The target is a lipoyl-binding domain-containing protein from Actinomycetes.

Target sequence: MKKTQTLEALAGGDAAQAVVTAWFKNEGDTVAAGEVLLEVEAEKSASEIESAHDGILSRIVAVVGDEVEIGDAIAEFEVSE

Starting antibody Fv (heavy chain H: and light chain L:, each numbered sequentially; target residues take no prefix): VH: EVQLVESGAEVKKPGASVKVSCKASGYTFTEYFIHWVRQAPGQRLEWMGWIHGLVSLTKYSQKFQDRVTITRDTSASTAYMELSSLRSEDTAIYYCARTLKERREGGIGHTSNALAYWGQGTLVTVSS VL: QSALTQPASVSGSPGQSITISCTGTSSDVGYGDSVSWFQQHPGKAPKLMLYDVSKRPSGVSSRFSGSKSGNTASLTISGLQAEDEADYYCSSSDSDNKWVFGGGTKLTVL

The predicted pose of the binder on its target:
Amino acid sequence: MKKTQTLEALAGGDAAQAVVTAWFKNEGDTVAAGEVLLEVEAEKSASEIESAHDGILSRIVAVVGDEVEIGDAIAEFEVSE
Amino acid sequence: EVQLVESGAEVKKPGASVKVSCKASGYTFTEYFIHWVRQAPGQRLEWMGWIHGLVSLTKYSQKFQDRVTITRDTSASTAYMELSSLRSEDTAIYYCARTLKERREGGIGHTSNALAYWGQGTLVTVSS
Amino acid sequence: QSALTQPASVSGSPGQSITISCTGTSSDVGYGDSVSWFQQHPGKAPKLMLYDVSKRPSGVSSRFSGSKSGNTASLTISGLQAEDEADYYCSSSDSDNKWVFGGGTKLTVL
């Protein structure tokens, strides 16, 4: 079953946009909910984004260097059931 | 109006370094990427790397990654490209370019970052 | 870093249409929809003519159009004019968000 994770919030308040600065997992990796997947940086903050799912990280939608806004898809997962 | 003004022409000897500046105006520097692209006489365009105006995130061409350093000074709205260990084949015009920024509908990535605005080019000549 | 493959030259007569190809790999041209095309006249900086495969910046003639199939993008110029004589470069980003240019195509208007 395919699940999409979106960028939900940014630390530091009012930032409208961020840049993906790092990924700590690769496509195909098994991940647990709560594991750190990536880092994004906005003007006033950096945020580590945790997996919302237990499953396989099947696609990195927002790669390092992508500019993203809240609500943008950042990753896809294959989850059981 | 968006402008990118590069530093003046340089003449260097093999083994030296060169640092080209790119002064930006007419837009909010921290919102956009700056790319560096070179072109040797009669040759194709070669991408060297990019930097984001806000974060100190860079990407470099594999060809240049051991010799190029791209930096920026946000208070001066200026990007810099430094190329070290110069050789005669580094003789080229060096361009900076700013991306456009347009939200993308579908596909991979969320923002179009095509190279819409170009500096005038800086000739770097490497000769003994 | 391998350049994207373009024909070295193409030619056409005024009023005709011509097409320039740009072939890469599944990791760049075939990865996403980030292909751009640039026109370069002698002694000048490149000018963006198309981006995201087929989009035209403001001020670029509708005579310029673009498409992509698989790992090959195409630039088509219709109603060829003398001022279209220039070098043309394609570019694409890749799956690592690095960029690559094509080898360039010299367009001659006869």
């Amino acid at each position: 079953m395919k699940k999409t994770q979106t960028l939900e919030a940014l630390a530091g308040g009012d930032a409208a946009q961020a840049v993906v600065t790092a990924w700590f997992k690769n496509e195909g990796d098994t991940v647990a909910a709560g594991e750190v997947l990536l880092e994004v940086e906005a003007e006033k903050s950096a945020s580590e984004i945790e997996s919302a799912h237990d499953g396989i990280l099947s696609r990195i939608v927002a790669v390092v260097g992508d500019e993203v806004e809240i609500g943008d898809a950042i990753a896809e997962f294959e989850v059981s059931e | 109006e968006v402008q990118l003004v590069e530093s003046g022409a340089e003449v260097k000897k093999p083994g030296a370094s060169v640092k080209v500046s790119c002064k930006a105006s007419g837009y909010t520097f921290t919102e956009y990427f700056i790319h560096w692209v070179r072109q040797a006489p009669g040759q194709r365009l070669e991408w060297m790397g990019w930097i984001h105006g806000l974060v100190s995130l860079t990407k470099y061409s594999q060809k240049f990654q051991d010799r190029v350093t791209i930096t920026r000074d946000t208070s001066a709205s200026t990007a810099y490209m430094e190329l070290s260990s110069l050789r005669s084949e580094d003789t080229a015009i060096y361009y900076c370019a700013r991306t456009l920024k347009e939200r993308r509908e579908g596909g991979i990535g969320h923002t179009s970052n095509a190279l819409a605005y170009w500096g005038q080019g800086t000739l770097v000549t490497v000769s003994s | 870093q391998s350049a994207l493959t373009q024909p070295a030259s193409v030619s056409g007569s005024p009023g005709q249409s011509i097409t320039i190809s740009c072939t890469g790999t599944s990791s760049d041209v075939g990865y996403g929809d980030s292909v751009s095309w640039f026109q370069q006249h002698p002694g000048k900086a490149p000018k963006l003519m198309l981006y995201d495969v087929s989009k035209r910046p403001s001020g670029v003639s509708s005579r310029f159009s673009g498409s992509k199939s698989g790992n090959t993008a195409s630039l088509t110029i219709s109603g060829l004019q003398a001022e279209d004589e220039a070098d043309y470069y394609c570019s694409s980003s890749d799956s690592d968000n690095k960029w690559v240019f094509g080898g360039g195509t010299k367009l001659t208007v006869l």

All structures and binding changes here come from a computational model of the interface, and none has been measured.

The first step introduces H:V55P, H:N113H and L:N97Y, which the calculation strongly disfavors. Originally, H:Val55 in CDR-H2 rests against target Val19 and Glu41, L:Asn97 in CDR-L3 hydrogen-bonds to the Val64 backbone, and H:Asn113 only grazes Glu67. The variant cannot be placed reliably. Proline may distort its loop and tyrosine may be too large for asparagine's spot, but the effects cannot be separated.

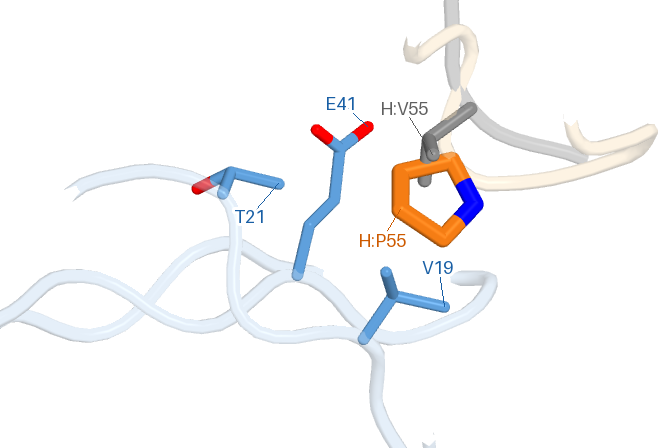
H:V55P near target Val19, Thr21 and Glu41, laid onto the earlier pose, with the old side chain gray, the new one orange and target residues blue. Each close-up shows one of several predicted models, with close polar atoms joined by dashes; the text counts only contacts that most of the models share.

Again from the starting design, H:F33R, H:R103F and L:Y31E are expected to hurt greatly. H:Phe33 in CDR-H1 lies against Glu67, while H:Arg103 in CDR-H3 contacts Glu69 and forms a salt bridge with Asp72. No dependable pose emerges. Phenylalanine cannot replace that charge pairing, and a glutamate at L:31, beside Val63, brings negative charge toward an already acidic target.

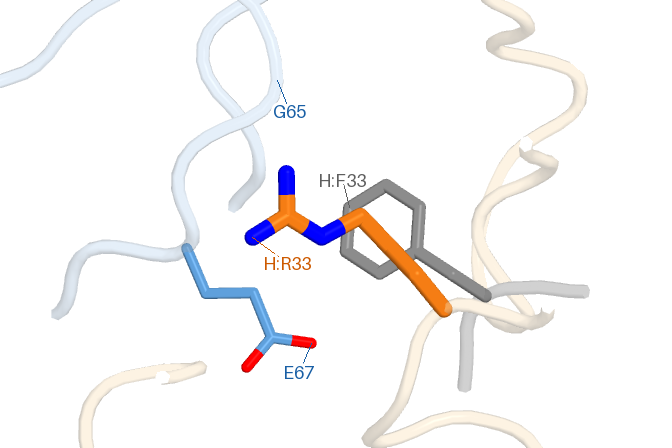
H:F33R with target Gly65 and Glu67.

With H:H110R, L:S95R and L:D96E, the antibody is more likely to bind, by the model. H:His110 sat against Asp72 and Ala73, hydrogen-bonding to the latter's backbone; the arginine only brushes Glu67 and Asp72. L:Arg95 and L:Glu96 lightly touch Val63 and Val64, respectively. Elsewhere, H:Arg103 gains a salt bridge with Glu69 and L:Asn97 meets Val63, although H:His52 loses its hydrogen bond to Glu67. Added positive charge plausibly suits this surface, and all three mutations are kept in the best design so far.

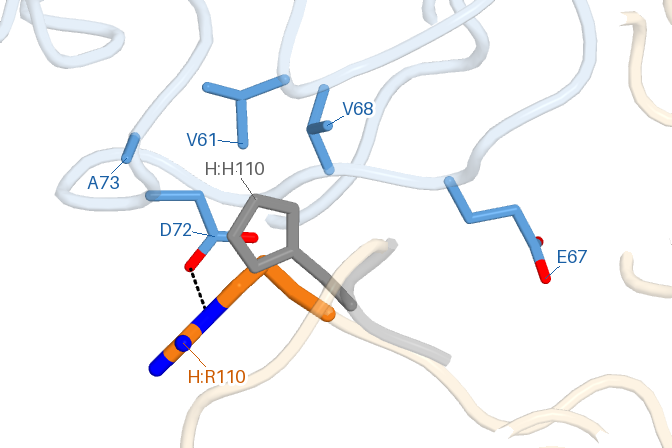
H:H110R with target Val61, Glu67, Val68, Asp72 and Ala73.

The next step, H:F33M, H:L54F and L:N97R, is disfavored by the calculation. H:Met33 contacts Gly65 instead of Glu67, and H:Phe54 extends the leucine's Glu43 contact to Val19 and Ala42. L:Arg97 forms a salt bridge with Asp66 but gives up asparagine's hydrogen bonds to the backbone of Val64 and Gly65. H:Arg103 also loses its bridge to Asp72. The new contacts apparently do not repay these losses.

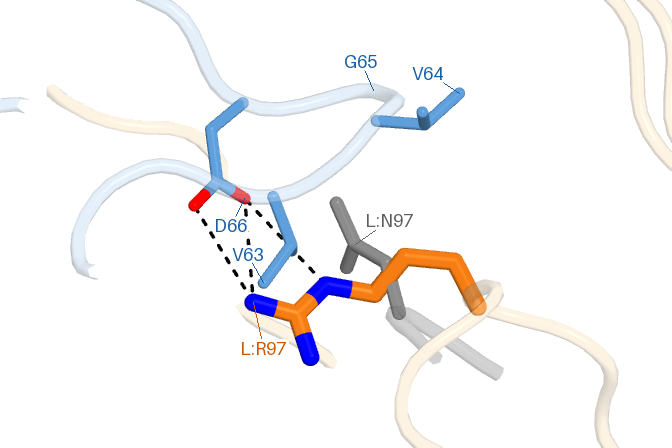
L:N97R with target Val63, Val64, Gly65 and Asp66.

Combining H:G109K, H:T111K and L:N97H is expected to hurt. H:Lys109 finds no steady partner, while H:Lys111 reaches the Gly65 backbone. L:His97 keeps the hydrogen bond to Asp66 but not those to the backbone. The pose shifts, forming salt bridges from H:Arg104 to Asp72 and L:Arg95 to Glu27 while separating H:Arg103 from Glu69. Positive charge alone does not seem sufficient.

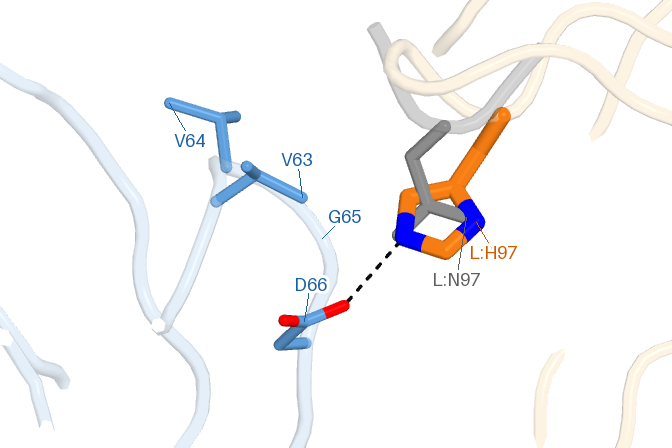
L:N97H with target Val63, Val64, Gly65 and Asp66.

H:T111S, H:N113Y and L:N97G leave the antibody far less likely to bind, by the model. The heavy-chain positions had little or no target contact, whereas glycine removes the whole L:Asn97 side chain from the Val63 to Asp66 stretch. That loss is a plausible cause, although the variant has no trustworthy pose to inspect.

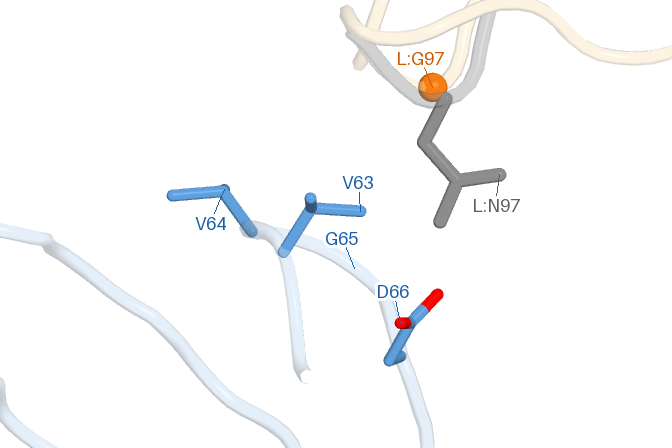
L:N97G laid onto the earlier pose, with target Val63, Val64, Gly65 and Asp66.

For H:F33W, H:G109N and L:Y31I, the calculation is unfavorable. Despite its size, H:Trp33 only skims Glu67, which phenylalanine pressed against. H:Asn109 gains a main-chain hydrogen bond with Glu67, but L:Ile31 loses tyrosine's light touch on Ile60 and Val63. Hydrogen bonds from H:Lys101 to Gln17 and L:Asn97 to Gly65 also disappear, perhaps outweighing the gains.

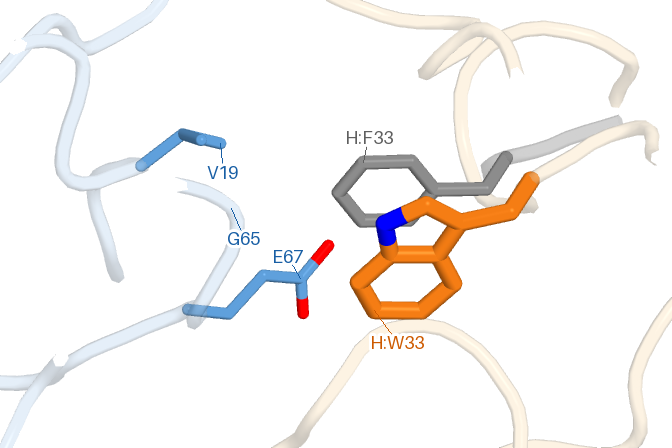
H:F33W with target Val19, Gly65 and Glu67.

The mutations H:I108E, L:Y31M and L:R95M are expected to hurt. H:Glu108 swaps a faint Val61 contact for a salt bridge with Arg59. L:Met31 loses touch with the target, and L:Met95 grazes Val63 as arginine did. The contacts explain little, though a more negative binder may suit this acidic target less well.

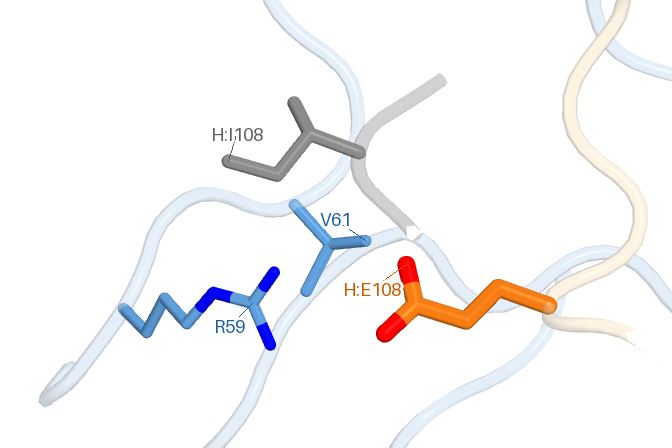
H:I108E with target Arg59 and Val61, the old binder laid onto the new pose.

Next come H:F33P, H:W50F and L:W99H, and the calculation favors them. Each shrinks an aromatic residue: H:Pro33 and H:Phe50 now only brush Glu67 and Gly65, respectively, and L:99 remains out of contact. H:His52 settles against Glu67 and regains its hydrogen bond, while H:Leu54 reaches Val19. Less bulk may let CDR-H2 seat better on the target's strands, even though H:Leu57 and L:Asn97 give up some contacts. This becomes the best design so far.

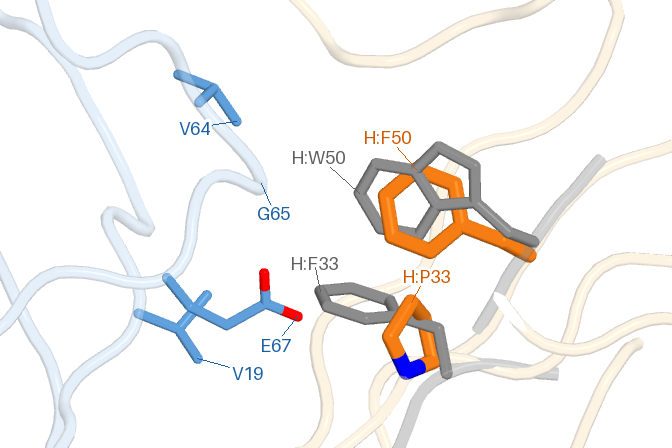
H:F33P and H:W50F with target Val19, Val64, Gly65 and Glu67.

On that background, H:R103T, H:I108G and L:Y31L are strongly disfavored. H:Thr103 loses arginine's light contact with Asp72, H:Gly108 stays marginal, and L:Leu31 lacks tyrosine's packing against Val63. The pose moves, undoing the previous step's gains at H:His52 and H:Leu54. It also brings H:Glu31 close to Glu67, where the like charges probably repel.

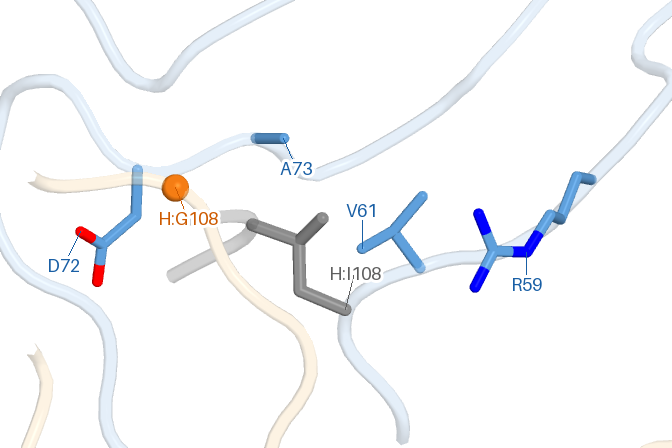
H:I108G with target Arg59, Val61, Asp72 and Ala73.

By the model, H:H52E, H:V55G and L:R95K make binding much less likely, and no convincing pose results. Glutamate puts an acid where histidine hydrogen-bonded to Glu67, and glycine removes valine's cover over Val19 and Glu41. Lysine keeps the charge of L:Arg95, which here pairs with Glu27 and contacts Val63 and Val64, but changes its shape. The heavy-chain mutations look more disruptive, though neither is tested alone.

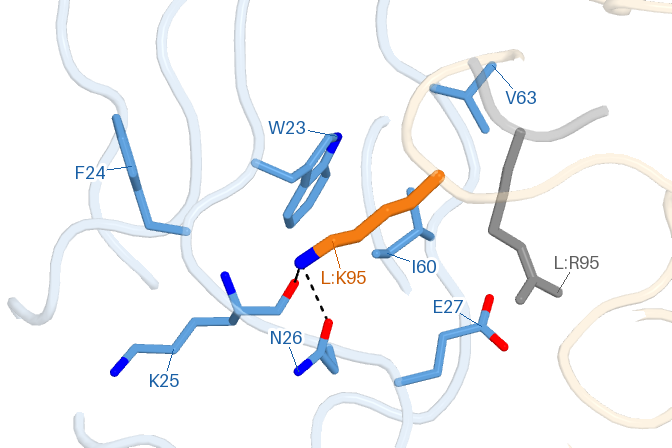
L:R95K with target Trp23 to Glu27, Ile60 and Val63.

The following step makes H:E31R, H:G53T and H:K101G, and is expected to help. H:Glu31 offered a backbone hydrogen bond to Gln17; the arginine lies against Gln17 and forms a salt bridge with Glu69. H:Gly101 gives up lysine's hydrogen bond to Gln17, and H:Thr53 has no steady contact. Reversing a charge beside the target's acids is the likeliest benefit, and all three mutations enter the best design so far.

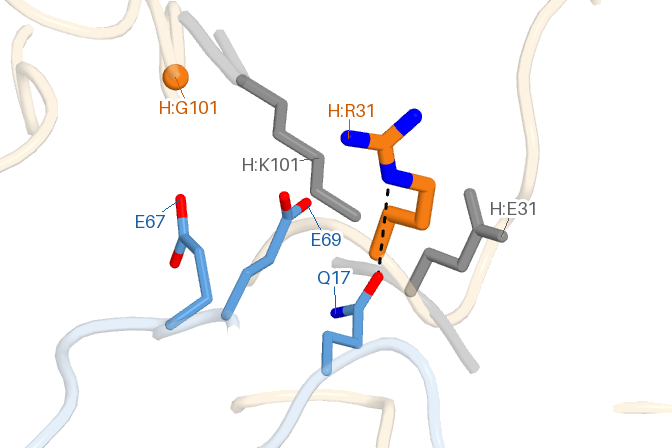
H:E31R and H:K101G with target Gln17, Glu67 and Glu69.

H:P33M, H:G107N and L:Y31D together are heavily disfavored by the calculation. H:Met33 gains contact with Gly65, but L:Asn97 loses it. H:Asn107 lacks glycine's main-chain hydrogen bond with Ala73, perhaps because a side chain restricts how CDR-H3 can bend. L:Asp31 no longer covers the hydrophobic Val63.

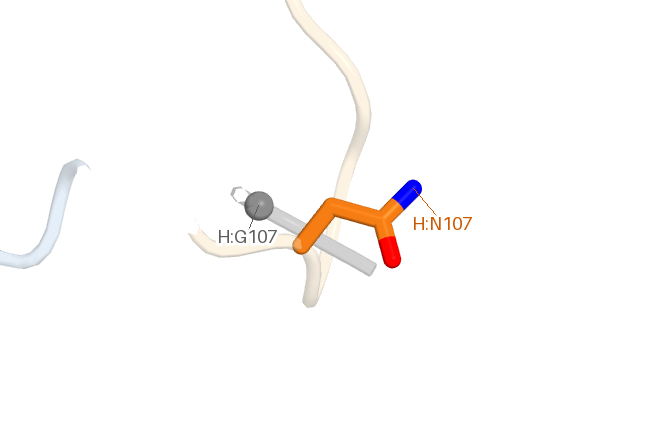
H:G107N, with no target residue close enough to be drawn.

Introducing H:L54Y, H:V55Y and H:R110N is expected to hurt badly. H:Leu54 had covered Ala18, Val19 and Glu43; its replacement just reaches Glu43, while H:Tyr55 takes over Ala18 and Val19 and leaves Glu41. H:Arg110, by now lying along Val61 and Val63 and salt-bridged to Asp66, gives way to an asparagine touching Val61 and Ala73. The pose shifts and H:His52 loses its bond to Glu67, suggesting that the adjacent rings fit poorly.

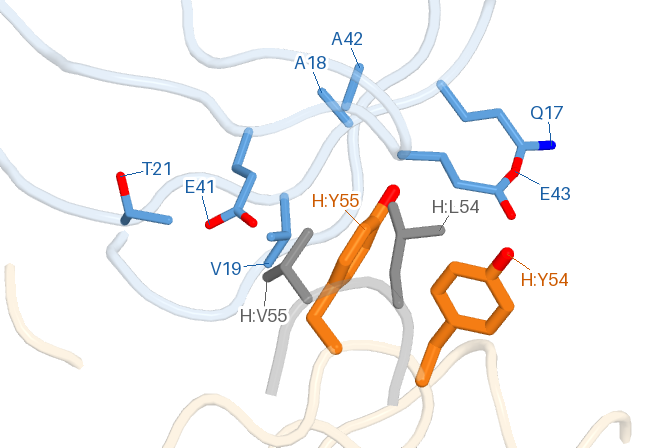
H:V55Y and H:L54Y with target Gln17, Ala18, Val19, Thr21 and Glu41 to Glu43.

After H:F50M, H:G107H and H:R110L, the model finds binding far less likely. H:Met50 loses a faint Gly65 contact, and H:His107 bonds through its backbone to Arg59 instead of Ala73. H:Leu110 packs broadly, from Val61 to Asp72, and makes backbone hydrogen bonds, but cannot form the Asp66 salt bridge. The bridge from H:Arg103 to Glu69 also breaks. Extra packing seems a poor substitute for these charge pairs.

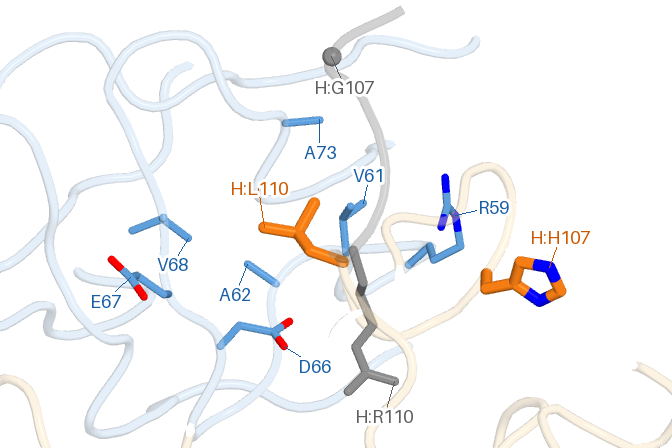
H:R110L and H:G107H with target Arg59, Val61, Ala62, Asp66 to Val68 and Ala73.

The calculation weighs H:R110Y, H:T111R and L:K98T as strongly unfavorable. H:Tyr110 retains only the Val61 contact. H:Arg111 trades threonine's hydrogen bond to Glu67 for glancing contacts with nearby acids, and L:98 stays clear of the target. H:Arg31 gains a bridge to Glu67, but H:His52 and L:Asn97 lose hydrogen bonds. Moving the arginine one position along does not appear to preserve its role.

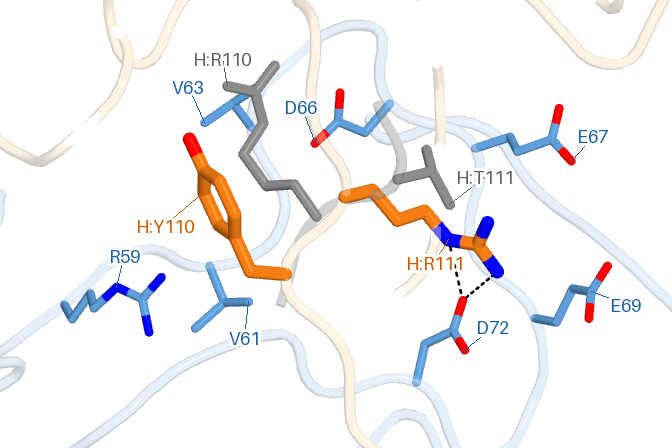
H:R110Y and H:T111R with target Arg59, Val61, Val63, Asp66, Glu67, Glu69 and Asp72.

With H:T30L, H:L54F and L:E96T, the expected harm is large. H:Leu30 loses a slight Gln17 contact, H:Phe54 exchanges Ala18 for Ala42, and L:Thr96 skims Val64 as before. L:Arg95 loses its Val63 packing and its main-chain bond with Val64, though other light-chain contacts form. These modest changes do not readily explain so large a drop.

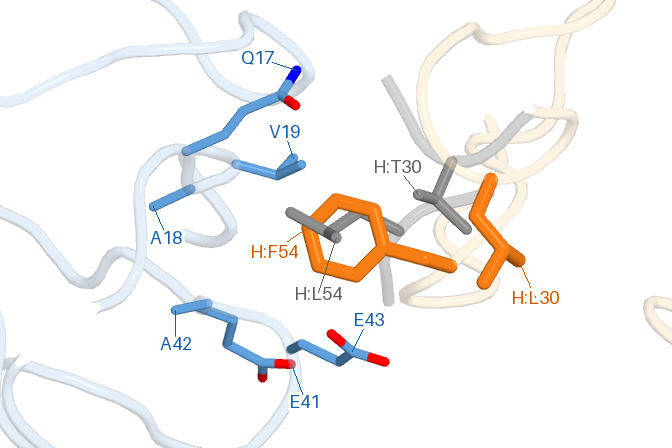
H:L54F and H:T30L with target Gln17 to Val19 and Glu41 to Glu43.

H:R110N, L:D94N and L:E96L make the antibody less likely to bind, by the model. H:Asn110 moves to Asp72 and the Ala73 backbone, abandoning Val61, Val63 and Asp66. The mutated light-chain positions have little contact before or after. H:Arg103 loses its Glu69 bridge, and both L:Tyr31 and L:Arg95 come away from Val63, hinting that H:Arg110 helps organize its neighbors.

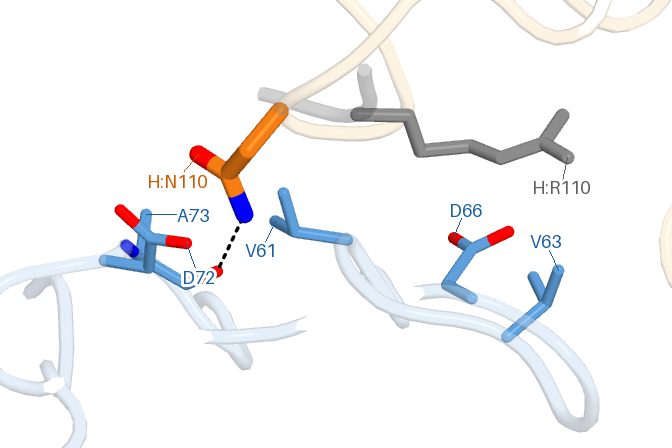
H:R110N with target Val61, Val63, Asp66, Asp72 and Ala73.

The best design overall carries H:E31R, H:F33P, H:W50F, H:G53T, H:K101G, H:H110R, L:S95R, L:D96E and L:W99H. The calculation favors it strongly over the start and places its interface with confidence.

Final sequence: VH: EVQLVESGAEVKKPGASVKVSCKASGYTFTRYPIHWVRQAPGQRLEWMGFIHTLVSLTKYSQKFQDRVTITRDTSASTAYMELSSLRSEDTAIYYCARTLGERREGGIGRTSNALAYWGQGTLVTVSS VL: QSALTQPASVSGSPGQSITISCTGTSSDVGYGDSVSWFQQHPGKAPKLMLYDVSKRPSGVSSRFSGSKSGNTASLTISGLQAEDEADYYCSSSDRENKHVFGGGTKLTVL

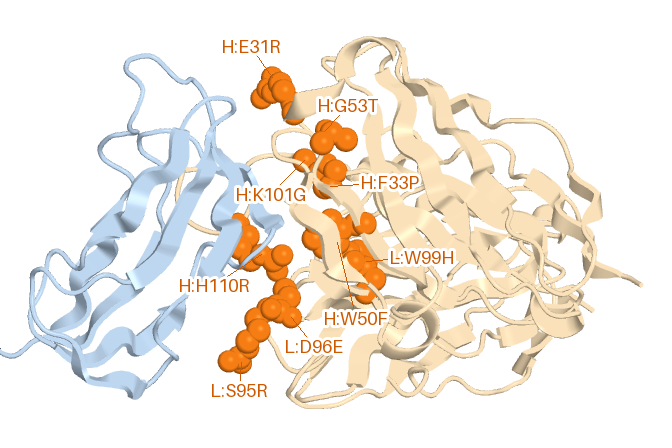
The final complex, with the target pale blue, the binder pale orange and side chains that differ from the start as orange spheres.

Since every step changes several residues, the lessons for single positions are inferences. The predictions favor arginines that reach this target's acids: H:Arg31 at Glu69, H:Arg103 at Glu69 and Asp72, and H:Arg110 at Asp66. They favor hydrogen-bonding side chains at H:His52 and H:Thr111, facing Glu67, and at L:Asn97, facing Asp66 and the Val64 backbone. The patch around Val19 suits aliphatic H:Leu54 and H:Val55, while Val63 is covered by L:Tyr31, L:Arg95 and H:Arg110. Glycine at H:107 preserves the main-chain bond to Ala73, and proline at H:33 with phenylalanine at H:50 may leave room for H:His52.

The predictions argue against acids near Glu67, aromatic rings at H:54 and H:55, and replacing H:Arg103, H:Arg110, L:Tyr31 or L:Asn97. A new salt bridge or broader packing is generally not favored when it costs these established contacts.